The starting design was a nanobody that sat against a TIR domain-containing protein from Hyphomicrobiaceae, using its three CDR loops and a little of its framework.

Target sequence: MSGRIFISYRRIDSAGFAGRIADYFAMAQPEVTVFMDVNSIAPGANFPDTIKNGLAQSNVLLALVGPQWLTASTESGARRLDDPGDFVRLELKHEIEEKLTLVPILLDDTPIPAASDLPEELRPLTQYNAFRLRHDAFRRNVEALAEMLKPQLSIATPSQPAPQSTPANEEVFDRLVADFREFITKDDHEIYMIIEN

Starting nanobody: QVQLQESGGGLVQAGGSLRLSCAASGSNFRINIHGWYRQAPGKQRELLASIKSGGTTYYADSVKDRFTISRDNAKNTVYLQINSLKPEDTAVYYCNSRVPILRYIYESYWGQGTQVTVSS

Computed backbone of the complex, before any changes:
Amino acid sequence: MSGRIFISYRRIDSAGFAGRIADYFAMAQPEVTVFMDVNSIAPGANFPDTIKNGLAQSNVLLALVGPQWLTASTESGARRLDDPGDFVRLELKHEIEEKLTLVPILLDDTPIPAASDLPEELRPLTQYNAFRLRHDAFRRNVEALAEMLKPQLSIATPSQPAPQSTPANEEVFDRLVADFREFITKDDHEIYMIIEN
Amino acid sequence: QVQLQESGGGLVQAGGSLRLSCAASGSNFRINIHGWYRQAPGKQRELLASIKSGGTTYYADSVKDRFTISRDNAKNTVYLQINSLKPEDTAVYYCNSRVPILRYIYESYWGQGTQVTVSS
């Protein structure tokens, strides 16, 4: 299996599940590259268009929908999904409009969102076949998910191409690594502990 | 840069055991994900087992009850205990280390491999 998965999630909602999915692939199917929603990294992080374009080339988008996904809001109380500039919204809109592979992941007992609770451009999300992940059956559930995804992930070449190496790409990459390291040293989140000393 | 050197392979009779070692040099051994793979002639390389810094392990179903991965952070060494060997286990065994360069993004390093041959 040699493909790219993008995990779209809200930090306040599903960061733990996102990390567990990424850990599974890193341990069990390391040929699969998992990109998490890097746009949720600490304020001040800058992710140049080259990195964003690389992430947008993923074979499959997993949309993690937990209990706070619909209601996630800014400090001012505005619902994030109602902002046309919201990155989760933009990610889902792109996959829906391009008819790319999108799998809604319902976490534990979270119900399928009602279409009336979604912005109009996201309402098609309710028509996708969802996959349920439960905390108490996680290993079995994620293995079944990985098996279901095999056809989508095996379309890519057997191995990941080497990263493009140009001076601009190297600067972008170095900055991204520096931003990520600064972020993980400032925050006490369980998923950031996978890069342990 | 990480450099990996496997040892402990050889010829063994069916039902026997071997302990493979992978000596690592370079930075960050403790935080890397380490794995053992094998490749038989004409077949694709397959993952057998993985281990991460917290001690969590993964095993492929084909070897789950016969193989044990372990690590010694003081010696920068990863081990694979391979028991109840079958002729089908004949392969070149490779050590792998995956160095985190971003959150959940890794750069892989490989050893040269060690031959395990199981006679019937």

All structures and binding outcomes described here were computed, not measured. Residues are numbered sequentially along each chain, not by an antibody scheme.

The binder's Ile33, Leu47, Ser50 and Tyr58 gathered around target Met27, Ala28 and Pro30. Its Ser50 and Arg98 hydrogen-bonded to the target backbone, and its Lys52 formed a salt bridge with target Asp23. CDR3 also reached target Ala22, Ala26, Phe35, Met36 and Phe180. Each variant was compared with the parent sequence, meaning the best design up to that point.

The first variant swapped Ser50 to Gln in CDR2 and Tyr104 to Arg in CDR3. The serine had bonded to the backbone of target Met27, and the tyrosine had rested on target Ala22 and Met36. In the model, the swaps rendered the binder far less sticky toward the target. No reliable pose emerged. Glutamine may have been too long for the serine's place, or arginine ill suited to a nonpolar patch.

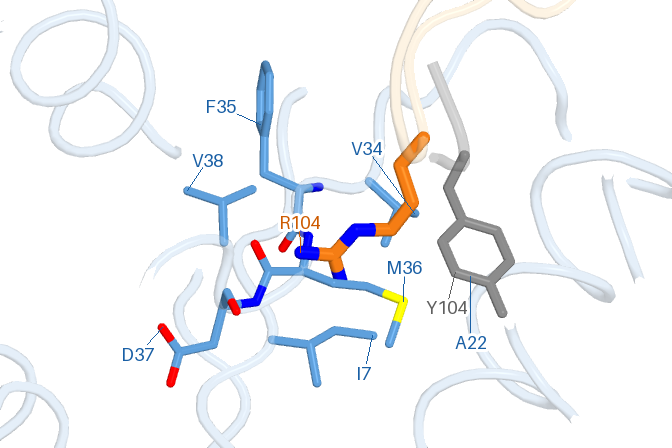
Tyr104 to Arg, overlaid on the parent pose near target Ala22 and Met36, with the old side chain gray, the new one orange and target residues blue. Only one of the repeated predictions is pictured each time, with dashes for its possible hydrogen bonds; the text follows the consensus of the predictions, so the two can differ.

Ile31 to Asn in CDR1 came with Leu102 to Ser in CDR3. The isoleucine had grazed target Glu196, while the leucine lay against target Phe180. According to the prediction, the binder was no better or worse at holding the target. Asn31 brushed target Ile195, Ser102 brushed target Ile184, and binder Ile33 gained contact with target Ala26. The leucine's packing appeared dispensable.

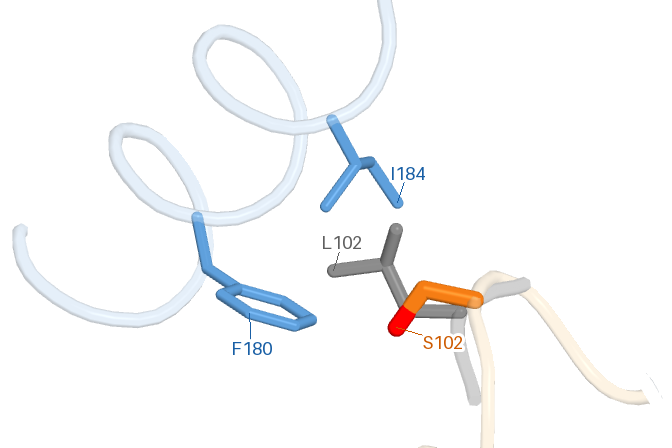
Leu102 to Ser, overlaid on the new pose beside target Phe180 and Ile184.

Ser50 to Gln was then paired with Arg103 to Lys, at a CDR3 position that had only skimmed target Tyr9 and Ile195. Following these swaps, the binder was predicted to bind much more weakly, and it could not be placed with confidence. Since lysine kept the charge, suspicion fell on the glutamine shared with the first variant, although that swap was never tested alone.

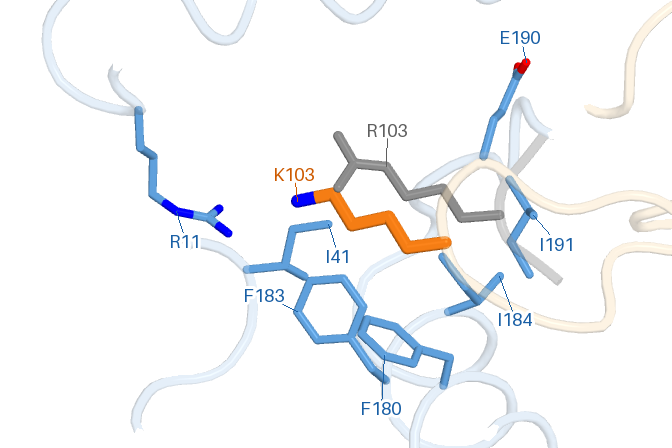
Arg103 to Lys, with target Arg11, Phe180 and Glu190.

Another variant combined Ile31 to Leu, at the light contact with target Glu196, and Tyr104 to Trp, over target Ala22 and Met36. The modelled binder was about as sticky as before. In a shifted pose, Leu31 had no lasting contact, while Trp104 kept the tyrosine's partners, reached target Gly19 and hydrogen-bonded to target Asp23. The site evidently had room for a larger ring, though the added contacts brought no net gain.

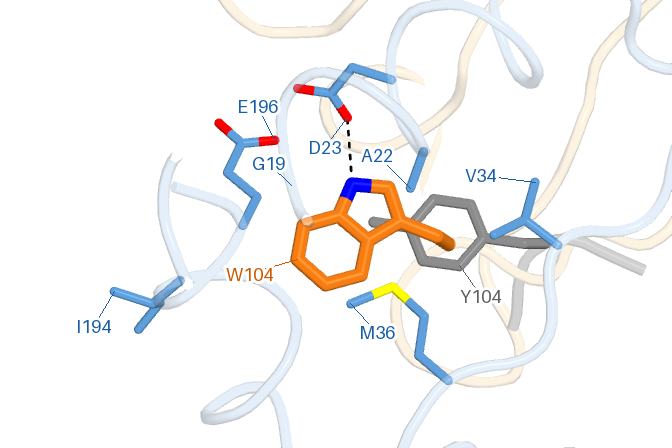
Tyr104 to Trp, with target Gly19, Ala22, Asp23 and Met36.

Leu102 to Val and Arg103 to Ile altered the neighbors that had touched target Phe180 and, faintly, Tyr9 and Ile195. The prediction left the binder's hold essentially unchanged. The pose moved, with Val102 still on target Phe180 and Ile103 against target Ile41 and Ile191. Position 103 apparently did not need a positive charge.

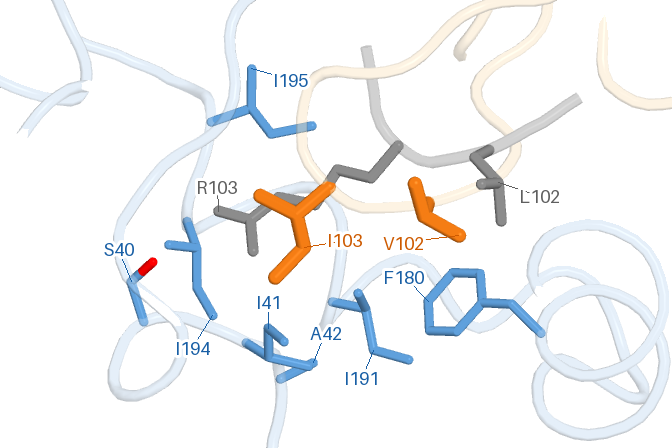
Leu102 to Val and Arg103 to Ile, with target Ile41, Phe180 and Ile191.

In CDR2, Thr56 to Phe accompanied Tyr58 to Gly. The threonine had just reached target Met27, whereas the tyrosine covered both Met27 and Ala28. The variant was expected to bind more weakly. Both new residues merely grazed target Met27, the pose shifted, and binder Ile33 lost its contact with that methionine. A ring at 56 seemingly could not replace the nonpolar cover removed at 58.

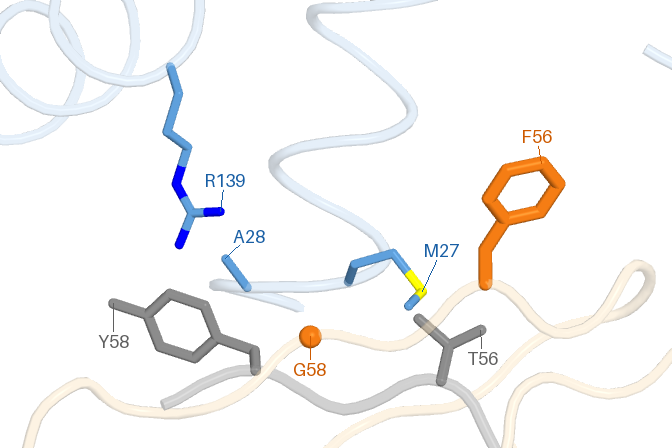
Thr56 to Phe and Tyr58 to Gly, with target Met27 and Ala28.

Ser53 to Arg and Thr56 to Tyr changed a CDR2 residue with no regular partner and another at the fringe of target Met27. Computationally, the pair made the binder neither more nor less sticky. Arg53 reached target Tyr192 and Glu196, while Tyr56 stayed peripheral. This tolerance of a ring at 56 suggested that the glycine had caused the preceding loss.

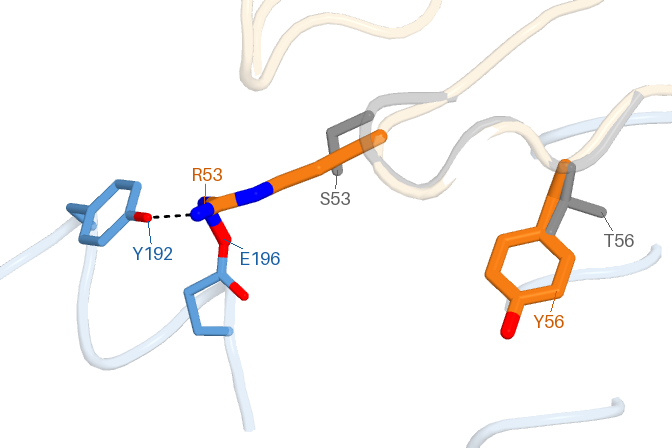
Ser53 to Arg and Thr56 to Tyr, overlaid on the new pose with target Tyr192 and Glu196.

In CDR3, Pro100 to Val was joined by Ile101 to Ser. The proline had no persistent contact, and the isoleucine lightly touched target Val177. The binder was predicted to be far worse at holding the target, with no trustworthy pose. Such sparse contacts did not explain the result. Proline restricts the backbone, so the loop may have lost its shape, or it may have needed the nonpolar isoleucine.

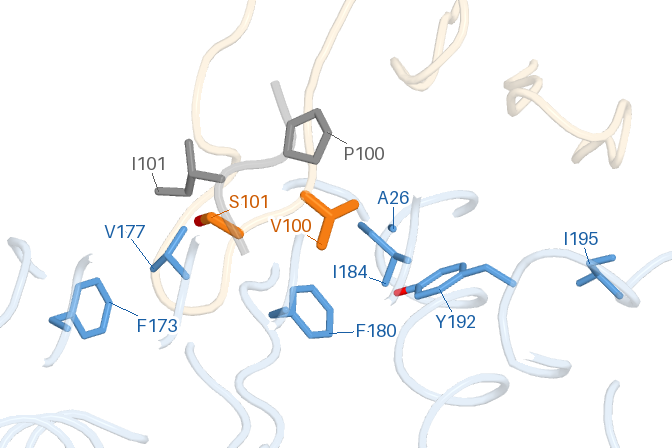
Pro100 to Val and Ile101 to Ser, with target Val177, Phe180 and Ile184.

Tyr58 to Trp and Tyr106 to Phe exchanged two rings, the first lying on target Met27 and Ala28, the second, in CDR3, on target Ala26. Following these swaps, the binder was predicted to bind more strongly, and the variant became the parent sequence. Both residues kept the same partners. A broader ring at 58 and the removal of a hydroxyl at 106 could each have suited this nonpolar helix surface, but their contributions were not separated.

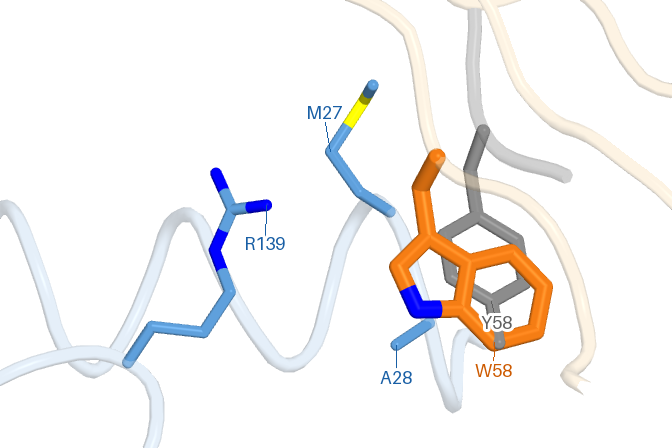
Tyr58 to Trp, with target Met27, Ala28 and Arg139.

On this new parent, Arg98 to Lys was tried with Phe106 to Leu. The arginine had bonded to the backbone of target Ala26 and leaned on target Pro30, and the phenylalanine had covered Ala26. The swaps rendered the modelled binder much less sticky and left its pose uncertain. Lysine preserves charge but lacks arginine's reach and flat hydrogen-bonding group, and leucine offers less surface than a ring. Either could have mattered.

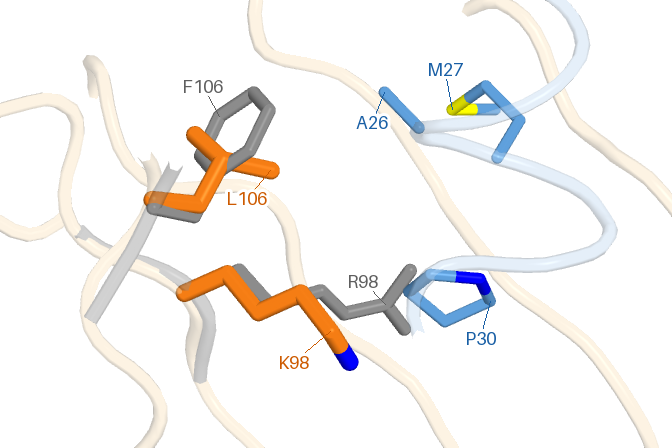
Arg98 to Lys and Phe106 to Leu, overlaid on the parent pose by target Ala26 and Pro30.

Ile33 to Met, in CDR1, came with Ile101 to Asn. Ile33 had sat against target Ala26 and Met27, while Ile101 skimmed target Val177, Arg181 and Ile194. According to the prediction, the binder's hold became far worse, and no dependable pose was found. A polar residue at 101 had again accompanied a large loss, though flexible methionine might also have fitted poorly at 33.

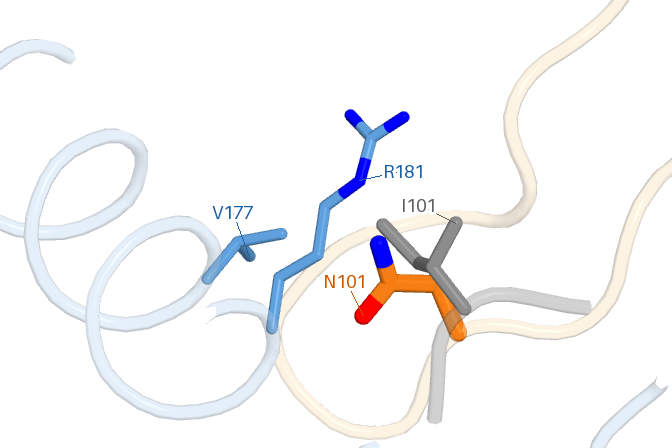
Ile101 to Asn, overlaid on the parent pose near target Val177 and Arg181.

Asn32 to Arg changed a CDR1 residue without a stable partner, while Arg98 to Lys revisited the bond to target Ala26. Predicted binding was much weaker, and the placement was unresolved. The recurrence of lysine pointed toward a need for arginine at 98, although added bulk and charge at 32 remained a possible cause.

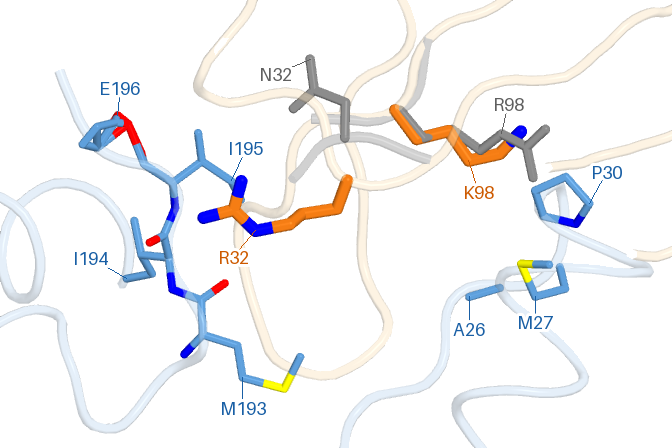
Asn32 to Arg and Arg98 to Lys, overlaid on the parent pose with target Ala26, Pro30 and Glu196.

Within CDR1, Asn28 to Gly was combined with Ile31 to Val. The asparagine had hydrogen-bonded to the backbone of target Glu196, and the isoleucine had grazed target Ile194. The computed stickiness stayed about the same. Gly28 made no consistent contact, and Val31 brushed target Glu196. The lost bond, near the end of the target chain, had probably been worth little.

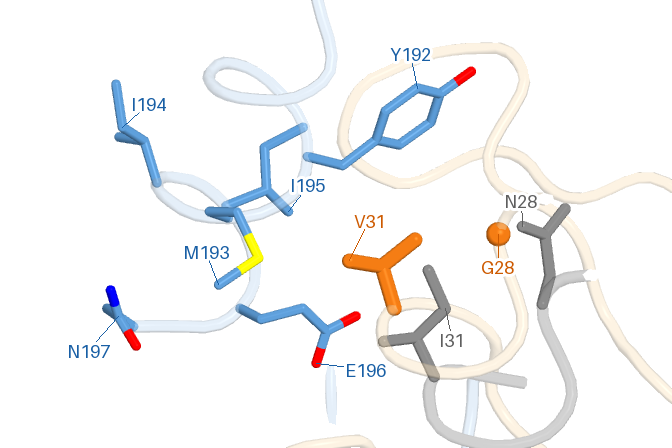
Asn28 to Gly and Ile31 to Val, with target Ile194 and Glu196.

Ser53 to Leu was paired with Arg103 to Pro. The serine still lacked a partner, while in this parent the arginine lay on target Tyr192, close to the like charge of target Arg11. The prediction made the binder better at holding the target, and both swaps entered the parent sequence. In a shifted pose, Leu53 met target Asp188 and Pro103 settled on target Phe180 and Ile195, while binder Leu102 left Phe180. The binder's Arg30 gained a salt bridge to target Asp188, and its Ile31 reached target Ile184 and Thr185. Relief of repulsion may have helped, but isoleucine at 103 had also removed the charge without a net gain in the earlier background. Loop stiffening by proline or the new leucine contact may therefore have contributed.

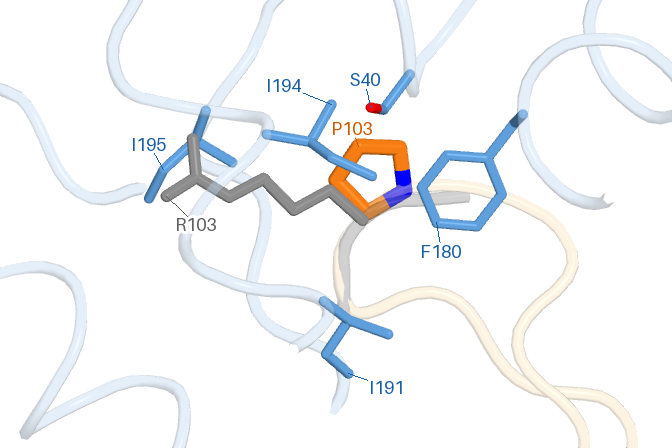
Arg103 to Pro, overlaid on the new pose with target Phe180 and Ile195.

Arg98 to Trp and Tyr104 to Leu replaced the backbone bond to target Ala26 and a ring that now touched target Ala22, Asp23, Ala26, Met36, Ile191 and Tyr192. This variant was expected to bind far more weakly, and it yielded no convincing pose. Tryptophan probably could not reproduce the arginine's bond, and leucine may have underfilled the tyrosine's site.

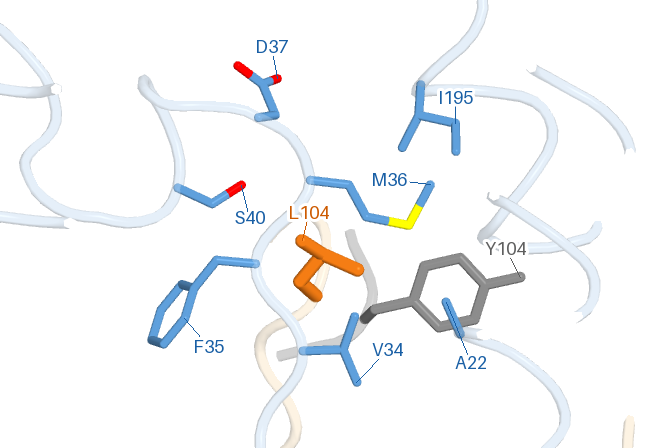
Tyr104 to Leu, overlaid on the parent pose near target Ala22, Phe35 and Met36.

The best design overall carried Ser53 to Leu, Tyr58 to Trp, Arg103 to Pro and Tyr106 to Phe. It was predicted to bind far better than the starting nanobody, through a confidently modelled interface.

Final sequence: QVQLQESGGGLVQAGGSLRLSCAASGSNFRINIHGWYRQAPGKQRELLASIKLGGTTWYADSVKDRFTISRDNAKNTVYLQINSLKPEDTAVYYCNSRVPILPYIFESYWGQGTQVTVSS

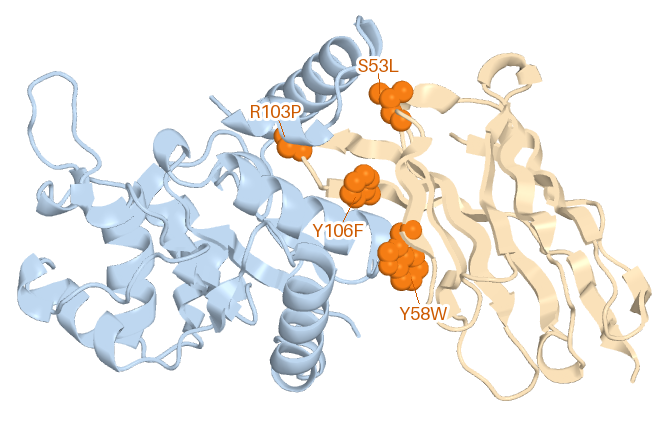
The final complex, with the target pale blue, the binder pale orange and the side chains that differ from the start as orange spheres.

For this target, the predictions favored nonpolar cover over the helix bearing Ala22, Ala26, Met27 and Ala28, supplied by the binder's Ile33 and aromatic rings at 58, 104 and 106. They favored keeping small Ser50 and long Arg98 bonded to the target backbone, and the best model retained the salt bridge from binder Lys52 to target Asp23, with another to Glu190. Against target Val177, Phe180, Ile184, Ile191 and Ile195, the preferred CDR3 was nonpolar and probably stiff, with Pro100, Ile101 and Pro103. Binder Leu53 and Arg30 met target Asp188, while positions 28, 31, 56 and 102 tolerated change in the poses tested. Since every swap came paired with another, the warnings were inferences: the predictions argued against glutamine at 50, glycine at 58, polar residues at 101, nonaromatic residues at 104, and replacing Arg98, even with lysine.